# Mutating an antibody Fv against a DUF4351 domain-containing protein

The starting design was an antibody Fv modelled against a DUF4351 domain-containing protein from a Deltaproteobacteria bacterium. All structures and binding effects described here were predicted, not measured.

Target sequence: MSLNLKDWQPESEFLRALDARQEAAIEARGYERAFERAFERGFKLGLVQGVQLVVLQMLDQRFGPLPAKVAKRIDRATFAELNIWSARLLDAKTLAEVFQSASRAKSSAK

Starting design: VH: QVQLVQSGAEVKKPGASVKVSCKASGYTLTNFSTHWVRQAPGQGLEYMGWINPNSGKTNYAQKFQGRVTMTRDTSISTVYMEVRRLRSDDTAVYYCATRLPNVYVWGQGTLVTVSS VL: DIVMTQSPSSLSASVGDRVTITCRASQNNNDLAHWYQHEPGKAPKLLIYANDDLAGGVTSRFSGSGSGTDFTLTISTLQPEDFATYYCLQHYNNGQTFGGGTKVDIK

Computed backbone of the complex, before any changes:
């Protein structure tokens, strides 16, 4: 079955299982909003996990096996944190320099 | 499926060398360091060191400096660990292992027996 | 060099017991500890990484904590499959160091 929400409904192919008359259209709009939020969360999670993989790989390549604290910090990191740290990886000389605040890192380098 | 598959058991005499292989599948060997750990009969786990299969860089635990060499052949996704000048107290099960995101993977172990 | 000292080195316990195992680092490495379960004839199994994060597929009967030099593994309600040897592990000098192990035997 080509899934759309029209097995369930074709026009909202991301909402599974809603195939409905007028009352179900009101409920389907509620489900469509819930699905869109869930999809957005899933997409953002996938981006974070992908960047986590790359950051862990780069850290291991540059600095060897990681301390437990560092590994845990990467596993819990936000996308914003991962972006900052990945940008530092090419220039950092030590593991600590990757995780320093930007103002302290600039200060210590100058 | 991520796997580390090690070479088979070996029996060696004191003074010989042994080289254990560890073949990776289901992930790219060169992306992560490979660790070696051993356990002698009746003893606890003993960390031996690691190799970065991409660069070939190694780090050996102090006890094994000078007797252990870790190498790799990336064309067959394999790392090697060699112990030279074997003694009877090198009798152990030898494991390779790697940390991947959200999972730690261990080889099945290789028994090396050193006896006269 | 860092030494990880586990206590006790062995214990006897019954199914249903609460078991607590401790691990002390000889100096503060400013890091967390991992915990492994090991049954003879099998590869070691990671239970807890970085003090308190359960490894995939590990039952919530296992928990960990600690800071500084002192780390703890707790088994809340011991089950038959939990009779094994447990090891703490910490990163040190770009390598790793295991504790001496704690053997948990059936009483």
């Amino acid at each position: 079955m080509s899934l759309n929400l029209k097995d369930w409904q074709p026009e909202s192919e991301f909402l599974r299982a809603l195939d409905a008359r007028q009352e179900a259209a009101i409920e389907a709009r509620g489900y469509e909003r819930a699905f869109e939020r869930a999809f957005e969360r899933g997409f953002k999670l996938g981006l974070v996990q992908g960047v986590q993989l790359v950051v862990l790989q780069m850290l291991d390549q540059r600095f060897g096996p990681l301390p437990a604290k560092v590994a845990k910090r990467i596993d819990r990191a936000t996308f914003a944190e991962l972006n900052i740290w990945s940008a530092r990886l090419l220039d950092a000389k030590t593991l600590a320099e990757v995780f320093q605040s930007a103002s302290r890192a600039k200060s210590s380098a100058k | 499926q991520v796997q580390l598959v090690q070479s088979g058991a070996e029996v060696k005499k004191p003074g010989a060398s042994v080289k254990v292989s560890c073949k990776a599948s289901g992930y790219t060997l060169t992306n992560f360091s490979t660790h070696w750990v051993r356990q002698a009969p009746g003893q606890g786990l003993e960390y031996m060191g690691w190799i970065n299969p991409n660069s070939g860089k190694t780090n050996y635990a102090q006890k094994f400096q000078g007797r252990v060499t870790m190498t790799r052949d990336t064309s067959i996704s394999t790392v090697y660990m060699e112990v030279r000048r074997l003694r009877s107290d090198d009798t152990a099960v030898y494991y390779c292992a790697t940390r991947l995101p959200n999972v730690y993977v261990w080889g099945q172990g290789t028994l090396v027996t050193v006896s006269s | 060099d860092i030494v990880m000292t586990q206590s006790p080195s062995s214990l006897s316990a019954s199914v249903g017991d609460r078991v607590t195992i401790t691990c002390r680092a000889s100096q503060n490495n400013n890091d967390l500890a991992h915990w492994y379960q090991h049954e003879p004839g099998k590869a070691p199994k990671l239970l807890i990484y970085a003090n308190d994060d359960l490894a995939g597929g590990v039952t919530s009967r296992f928990s960990g904590s600690g800071s500084g030099t002192d780390f703890t593994l707790t088994i809340s309600t011991l089950q038959p499959e939990d009779f094994a040897t447990y090891y703490c592990l910490q990163h040190y000098n770009n390598g790793q160091t295991f504790g001496g192990g704690t053997k948990v035997d059936i009483k």

Numbering runs sequentially along each chain, without an antibody scheme. Antibody residues are labelled heavy or light, and all others belong to the target.

The Fv straddled two target helices and the G64–P67 loop between them. The heavy chain covered the first helix, from L53 to Q61, and both chains met the loop. The light chain faced the second helix, including its basic K69, K72 and R76. Each step mutated the current lead, the best design up to that point.

## Step 1: light N30Q and D52R

Light N30 hydrogen-bonded to K69, and light D52 formed salt bridges with K72 and R76. The variant's predicted binding trailed that of the current lead, still the starting design.

No reliable pose emerged. An arginine facing basic residues would probably be repelled, though the longer glutamine may also have contributed.

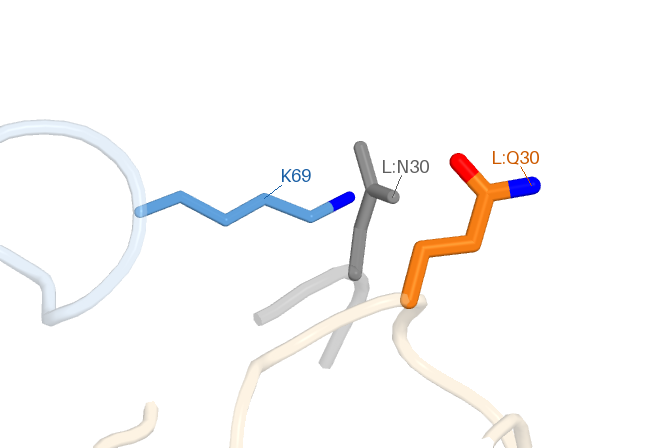
Light N30Q near target K69, laid onto the earlier design's pose, with the old side chain gray, the new one orange and the target blue. The close-ups each come from a single predicted structure, whose polar contacts are dashed; the text follows the consensus of the predictions, so the two can differ.

## Step 2: heavy N31F and light D31Q

Heavy N31 hydrogen-bonded to Q57 and, through its backbone, to Q61. Light D31 lay against P67 and A68 and hydrogen-bonded to the backbone of A68 and K69. Predicted binding went down.

The variant could not be placed with confidence. Exposed backbone NH groups at the start of a helix suit a carboxylate, so neutral glutamine may have been a poorer partner. Phenylalanine also lacked asparagine's hydrogen-bonding amide.

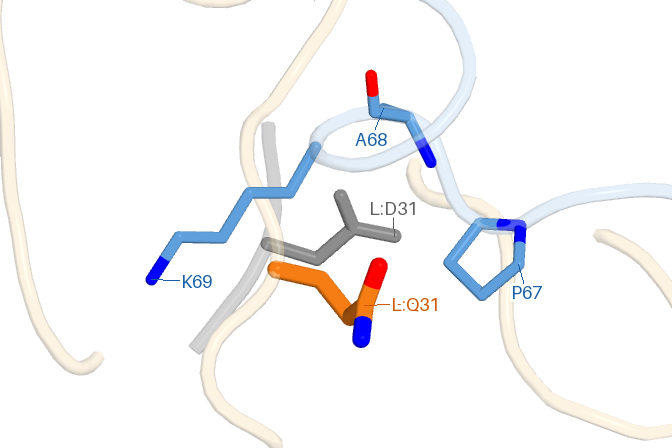
Light D31Q beside target P67, A68 and K69.

## Step 3: heavy S33Y, light D31A and light A50M

Heavy S33 hydrogen-bonded to D60 and touched P65, while light D31 held the start of the second helix. Light A50 sat against A68 and K72. In the model, these mutations appeared to compromise binding.

The pose was uncertain. Tyrosine and methionine may have crowded snug positions, and alanine removed the carboxylate.

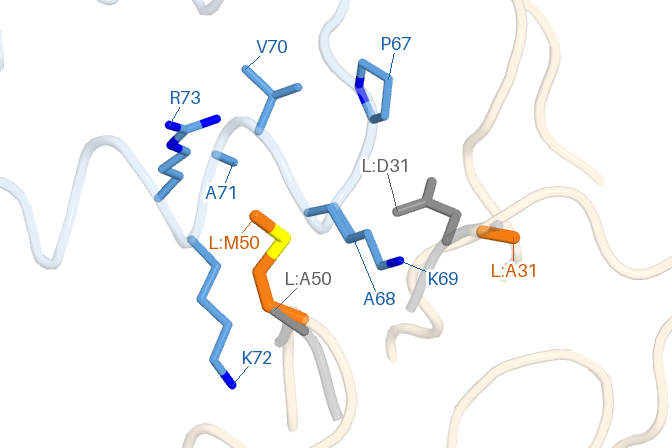
Light A50M and D31A, laid onto the earlier design's pose, with target P67 through R73.

## Step 4: heavy W50T and light D52E

Heavy W50 rested on G64 and P65, and light D52 paired with K72 and R76. The prediction for this pair was weaker binding than the current lead's.

No dependable pose was found. Glutamate kept the charge, making the loss of tryptophan's broad ring the likelier cause, although neither mutation was tested alone.

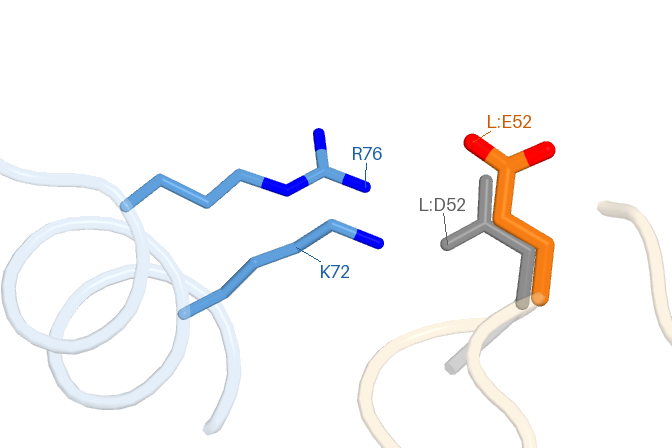
Light D52E near target K72 and R76, laid onto the earlier design's pose.

## Step 5: heavy W50I and N52D

Heavy W50 covered G64 and P65, while heavy N52 hydrogen-bonded to Q61. The model indicated a weakened interface.

The placement was unresolved. Isoleucine, like threonine, lacks a flat face to lay against glycine and proline, and the new aspartate may have been repelled by nearby D60.

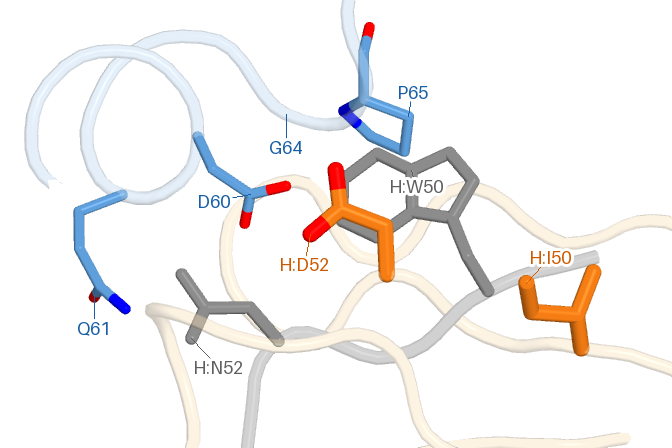
Heavy W50I and N52D, laid onto the earlier design's pose, with target D60, Q61, G64 and P65.

## Step 6: heavy P101R

Heavy P101, in CDR-H3, touched L53 and L56. The arginine variant was predicted to be a stronger binder and became the current lead.

Heavy R101 reached along the first helix, lying against Q49 and hydrogen-bonding to its backbone and to Q52. Heavy F32 added contacts with L56 and D60, while heavy N31 lost its hydrogen bond to Q57 and heavy N54 its packing against Q61. This lone mutation earned the credit, probably because its long chain and polar tip engaged surface beyond proline's reach.

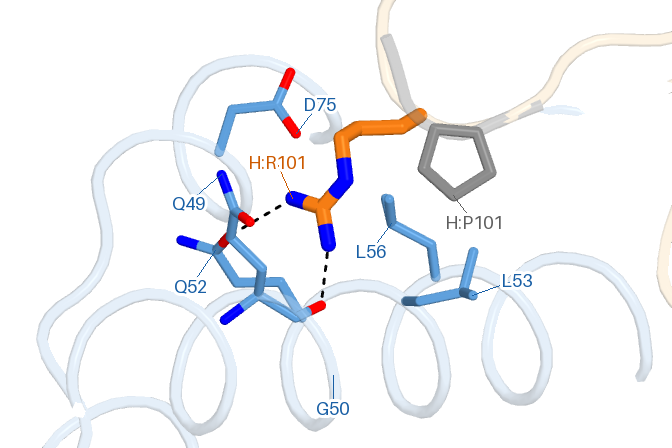
Heavy P101R with target Q49, G50, Q52, L53, L56 and D75.

## Step 7: heavy L29I and light N30D

Heavy L29 had no lasting target contact, and light N30 hydrogen-bonded to K69. Predicted binding surpassed that of the current lead, and both mutations were carried forward.

Light D30 formed a salt bridge with K69, while heavy I29 stayed off the target. Heavy N52 moved its hydrogen bond from Q61 to D60 and, with heavy N54, leaned on Q61. The charge pair was the likeliest benefit, though an indirect effect of the isoleucine remained possible.

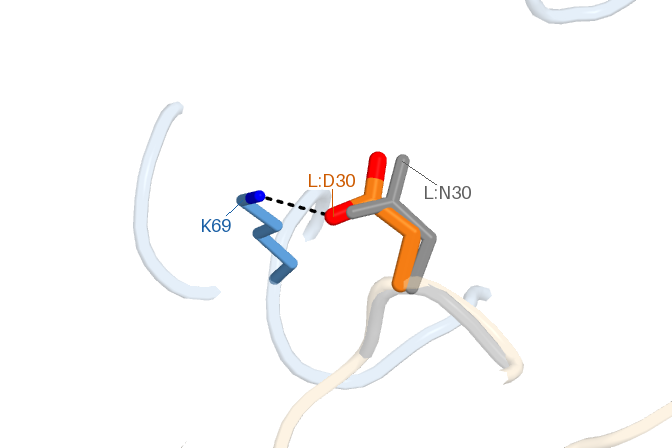
Light N30D beside target K69.

## Step 8: heavy N31I, N54T and R99F

Heavy N31 lay against Q57, heavy N54 against Q61, and heavy R99 formed a salt bridge with D75. Computed binding fell.

Heavy I31 and heavy T54 kept those contacts, but heavy F99 only grazed L56, and heavy N52 no longer leaned on Q61. Trading a charge pair for a poorly seated ring may explain part of the decline.

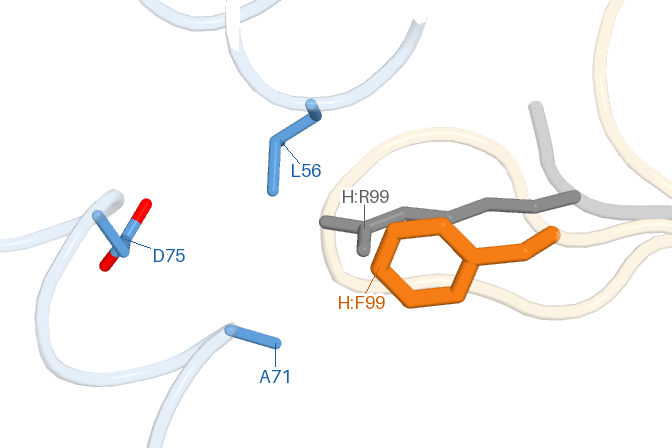
Heavy R99F with target L56, A71 and D75.

## Step 9: heavy I29Y, light D30Q and light D31T

Heavy I29 had no persistent target contact. Light D30 paired with K69, and light D31 bound the backbone of A68 and K69. The modelled variant appeared to bind far more weakly.

No trustworthy pose resulted. Neighboring carboxylates had been removed together from a basic surface, and tyrosine may also have distorted CDR-H1.

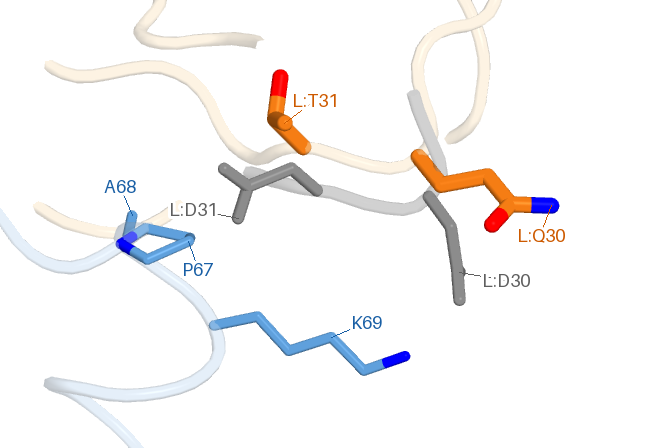
Light D31T and D30Q near target P67, A68 and K69.

## Step 10: heavy S33N, light D31T and light Y49S

Heavy S33 hydrogen-bonded to D60, light D31 held the second helix's backbone, and the framework residue light Y49 brushed A71 and D75. The prediction was for far weaker binding than the current lead's.

The pose remained undetermined. Asparagine may have fitted poorly in serine's space, threonine lacked the charge, and losing the tyrosine could have loosened nearby loops.

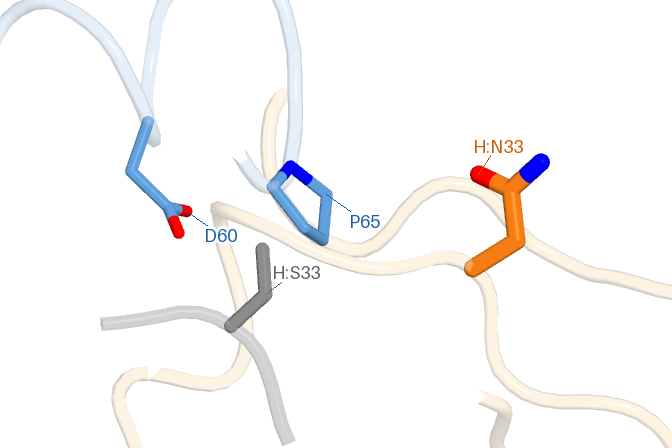
Heavy S33N with target D60 and P65, laid onto the earlier design's pose.

## Step 11: heavy N31H and light D53W

Heavy N31 touched Q57, and light D53 formed salt bridges with K72 and R76. According to the model, the interface weakened.

Heavy H31 gained a hydrogen bond to Q57, contacts around D60 and Q61 rearranged, and light W53 lay across K72, D75 and R76. The added packing apparently did not repay the lost salt bridges.

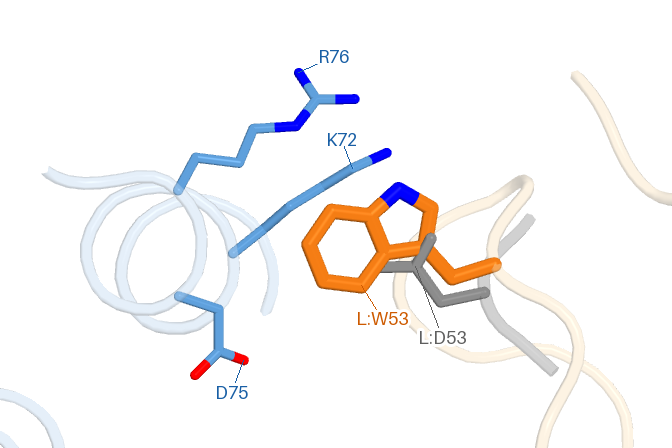
Light D53W with target K72, D75 and R76.

## Step 12: heavy I29F and light A50P

Heavy I29 stayed clear of the target, while light A50 touched K72 and hydrogen-bonded to it through its own backbone. This variant was predicted to be a far weaker binder.

It had no convincing pose. Proline's rigidity could have reshaped CDR-L2, and phenylalanine, like the earlier tyrosine, may have been too bulky for CDR-H1.

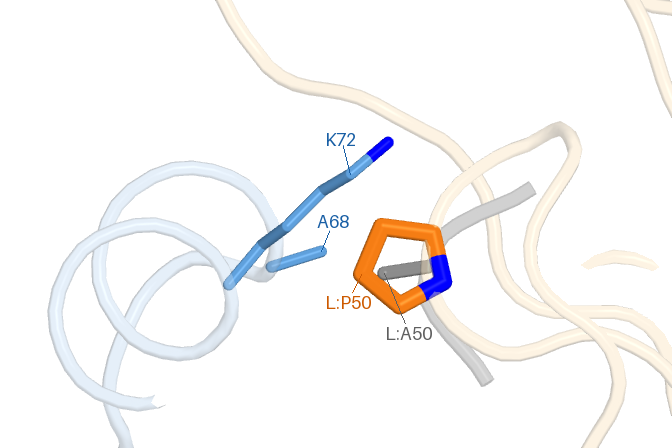
Light A50P beside target A68 and K72.

## Step 13: light D31E, N51D and Q96F

Light D31 touched P67 and bound the backbone of A68 and K69. Light N51 and light Q96 made no stable target contact. Predicted binding exceeded the current lead's, and all three mutations were kept.

Light E31 preserved the backbone hydrogen bonds and also leaned on A68. Light F96 settled against P65, whereas light D51 stayed off the target. Heavy T30 and heavy N52 regained hydrogen bonds to Q61, as did heavy R101 to Q49, though heavy N52 lost its bond to D60. Retaining the carboxylate while adding a ring against proline plausibly helped, but their shares could not be separated.

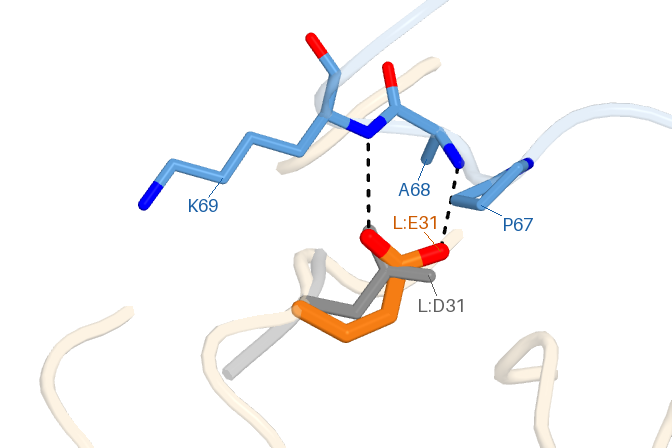
Light D31E with target P67, A68 and K69.

## Step 14: heavy N31T, F32S and N54D

Heavy N31 touched Q57, heavy F32 spanned L53, L56, Q57 and D60, and heavy N54 hydrogen-bonded to Q61. Predicted binding dropped sharply.

Heavy T31 still met Q57, but heavy S32 only skimmed D60, and heavy D54 scarcely reached Q61. Uncovering the leucines was probably costly, and a restored salt bridge between heavy R99 and D75 did not compensate.

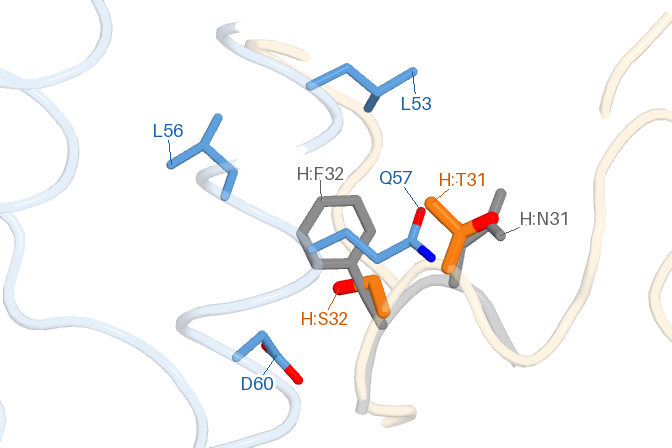
Heavy F32S and N31T with target L53, L56, Q57 and D60.

## Step 15: heavy T30L and light E31V

The backbone of heavy T30 hydrogen-bonded to Q61, while light E31 lay against P67 and A68 and bound the backbone of A68 and K69. In the model, binding appeared severely compromised.

Neither new residue kept a steady contact. Hydrogen bonds from heavy N52 and heavy N54 to Q61, and from heavy R101 to Q49, also disappeared, despite new contacts with D60, P65 and D75. Valine cannot accept hydrogen bonds, which probably released the start of the second helix.

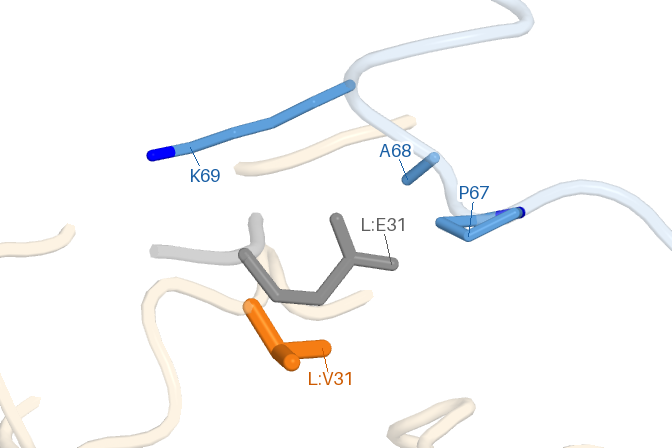
Light E31V near target P67, A68 and K69.

## The final design

The best design came from step 13 and carried heavy L29I and P101R with light N30D, D31E, N51D and Q96F. It was predicted to bind far better than the start, with moderate confidence in the modelled interface.

Final design: VH: QVQLVQSGAEVKKPGASVKVSCKASGYTITNFSTHWVRQAPGQGLEYMGWINPNSGKTNYAQKFQGRVTMTRDTSISTVYMEVRRLRSDDTAVYYCATRLRNVYVWGQGTLVTVSS VL: DIVMTQSPSSLSASVGDRVTITCRASQNNDELAHWYQHEPGKAPKLLIYADDDLAGGVTSRFSGSGSGTDFTLTISTLQPEDFATYYCLQHYNNGFTFGGGTKVDIK

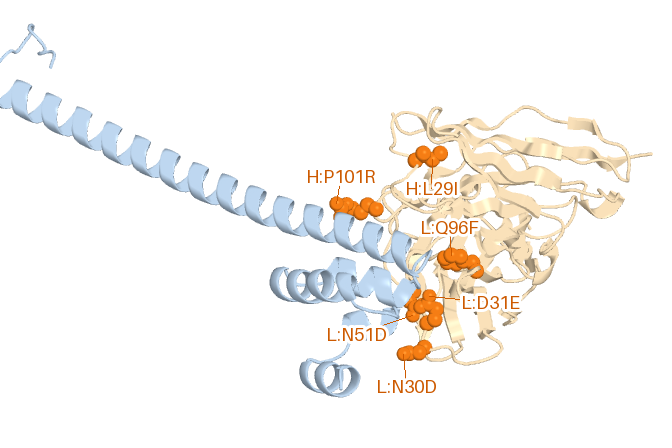
The whole final complex, with the target pale blue, the binder pale orange and side chains that differ from the start as orange spheres.

## What this target wants from a binder

On the first helix, the predictions favored a long, polar-tipped arginine at heavy 101 reaching Q49, the only mutation tested alone. They also favored an aromatic at heavy 32 over L53 and L56, a small serine at heavy 33 for D60, and asparagines at heavy 52 and 54 for Q61. On the loop, they favored rings against P65, from heavy W50 and light F96.

The second helix suited acids: aspartate at light 30 for K69, aspartates at light 52 and 53 for K72 and R76, and a carboxylate at light 31 for the exposed backbone. Every variant with a neutral residue at light 31 had weaker predicted binding.

The predictions argued against neutralizing or reversing those charges, shrinking heavy F32 or heavy W50, enlarging heavy S33 or light A50, and putting aromatics at heavy 29. Because those mutations came in combinations, each warning remains an inference.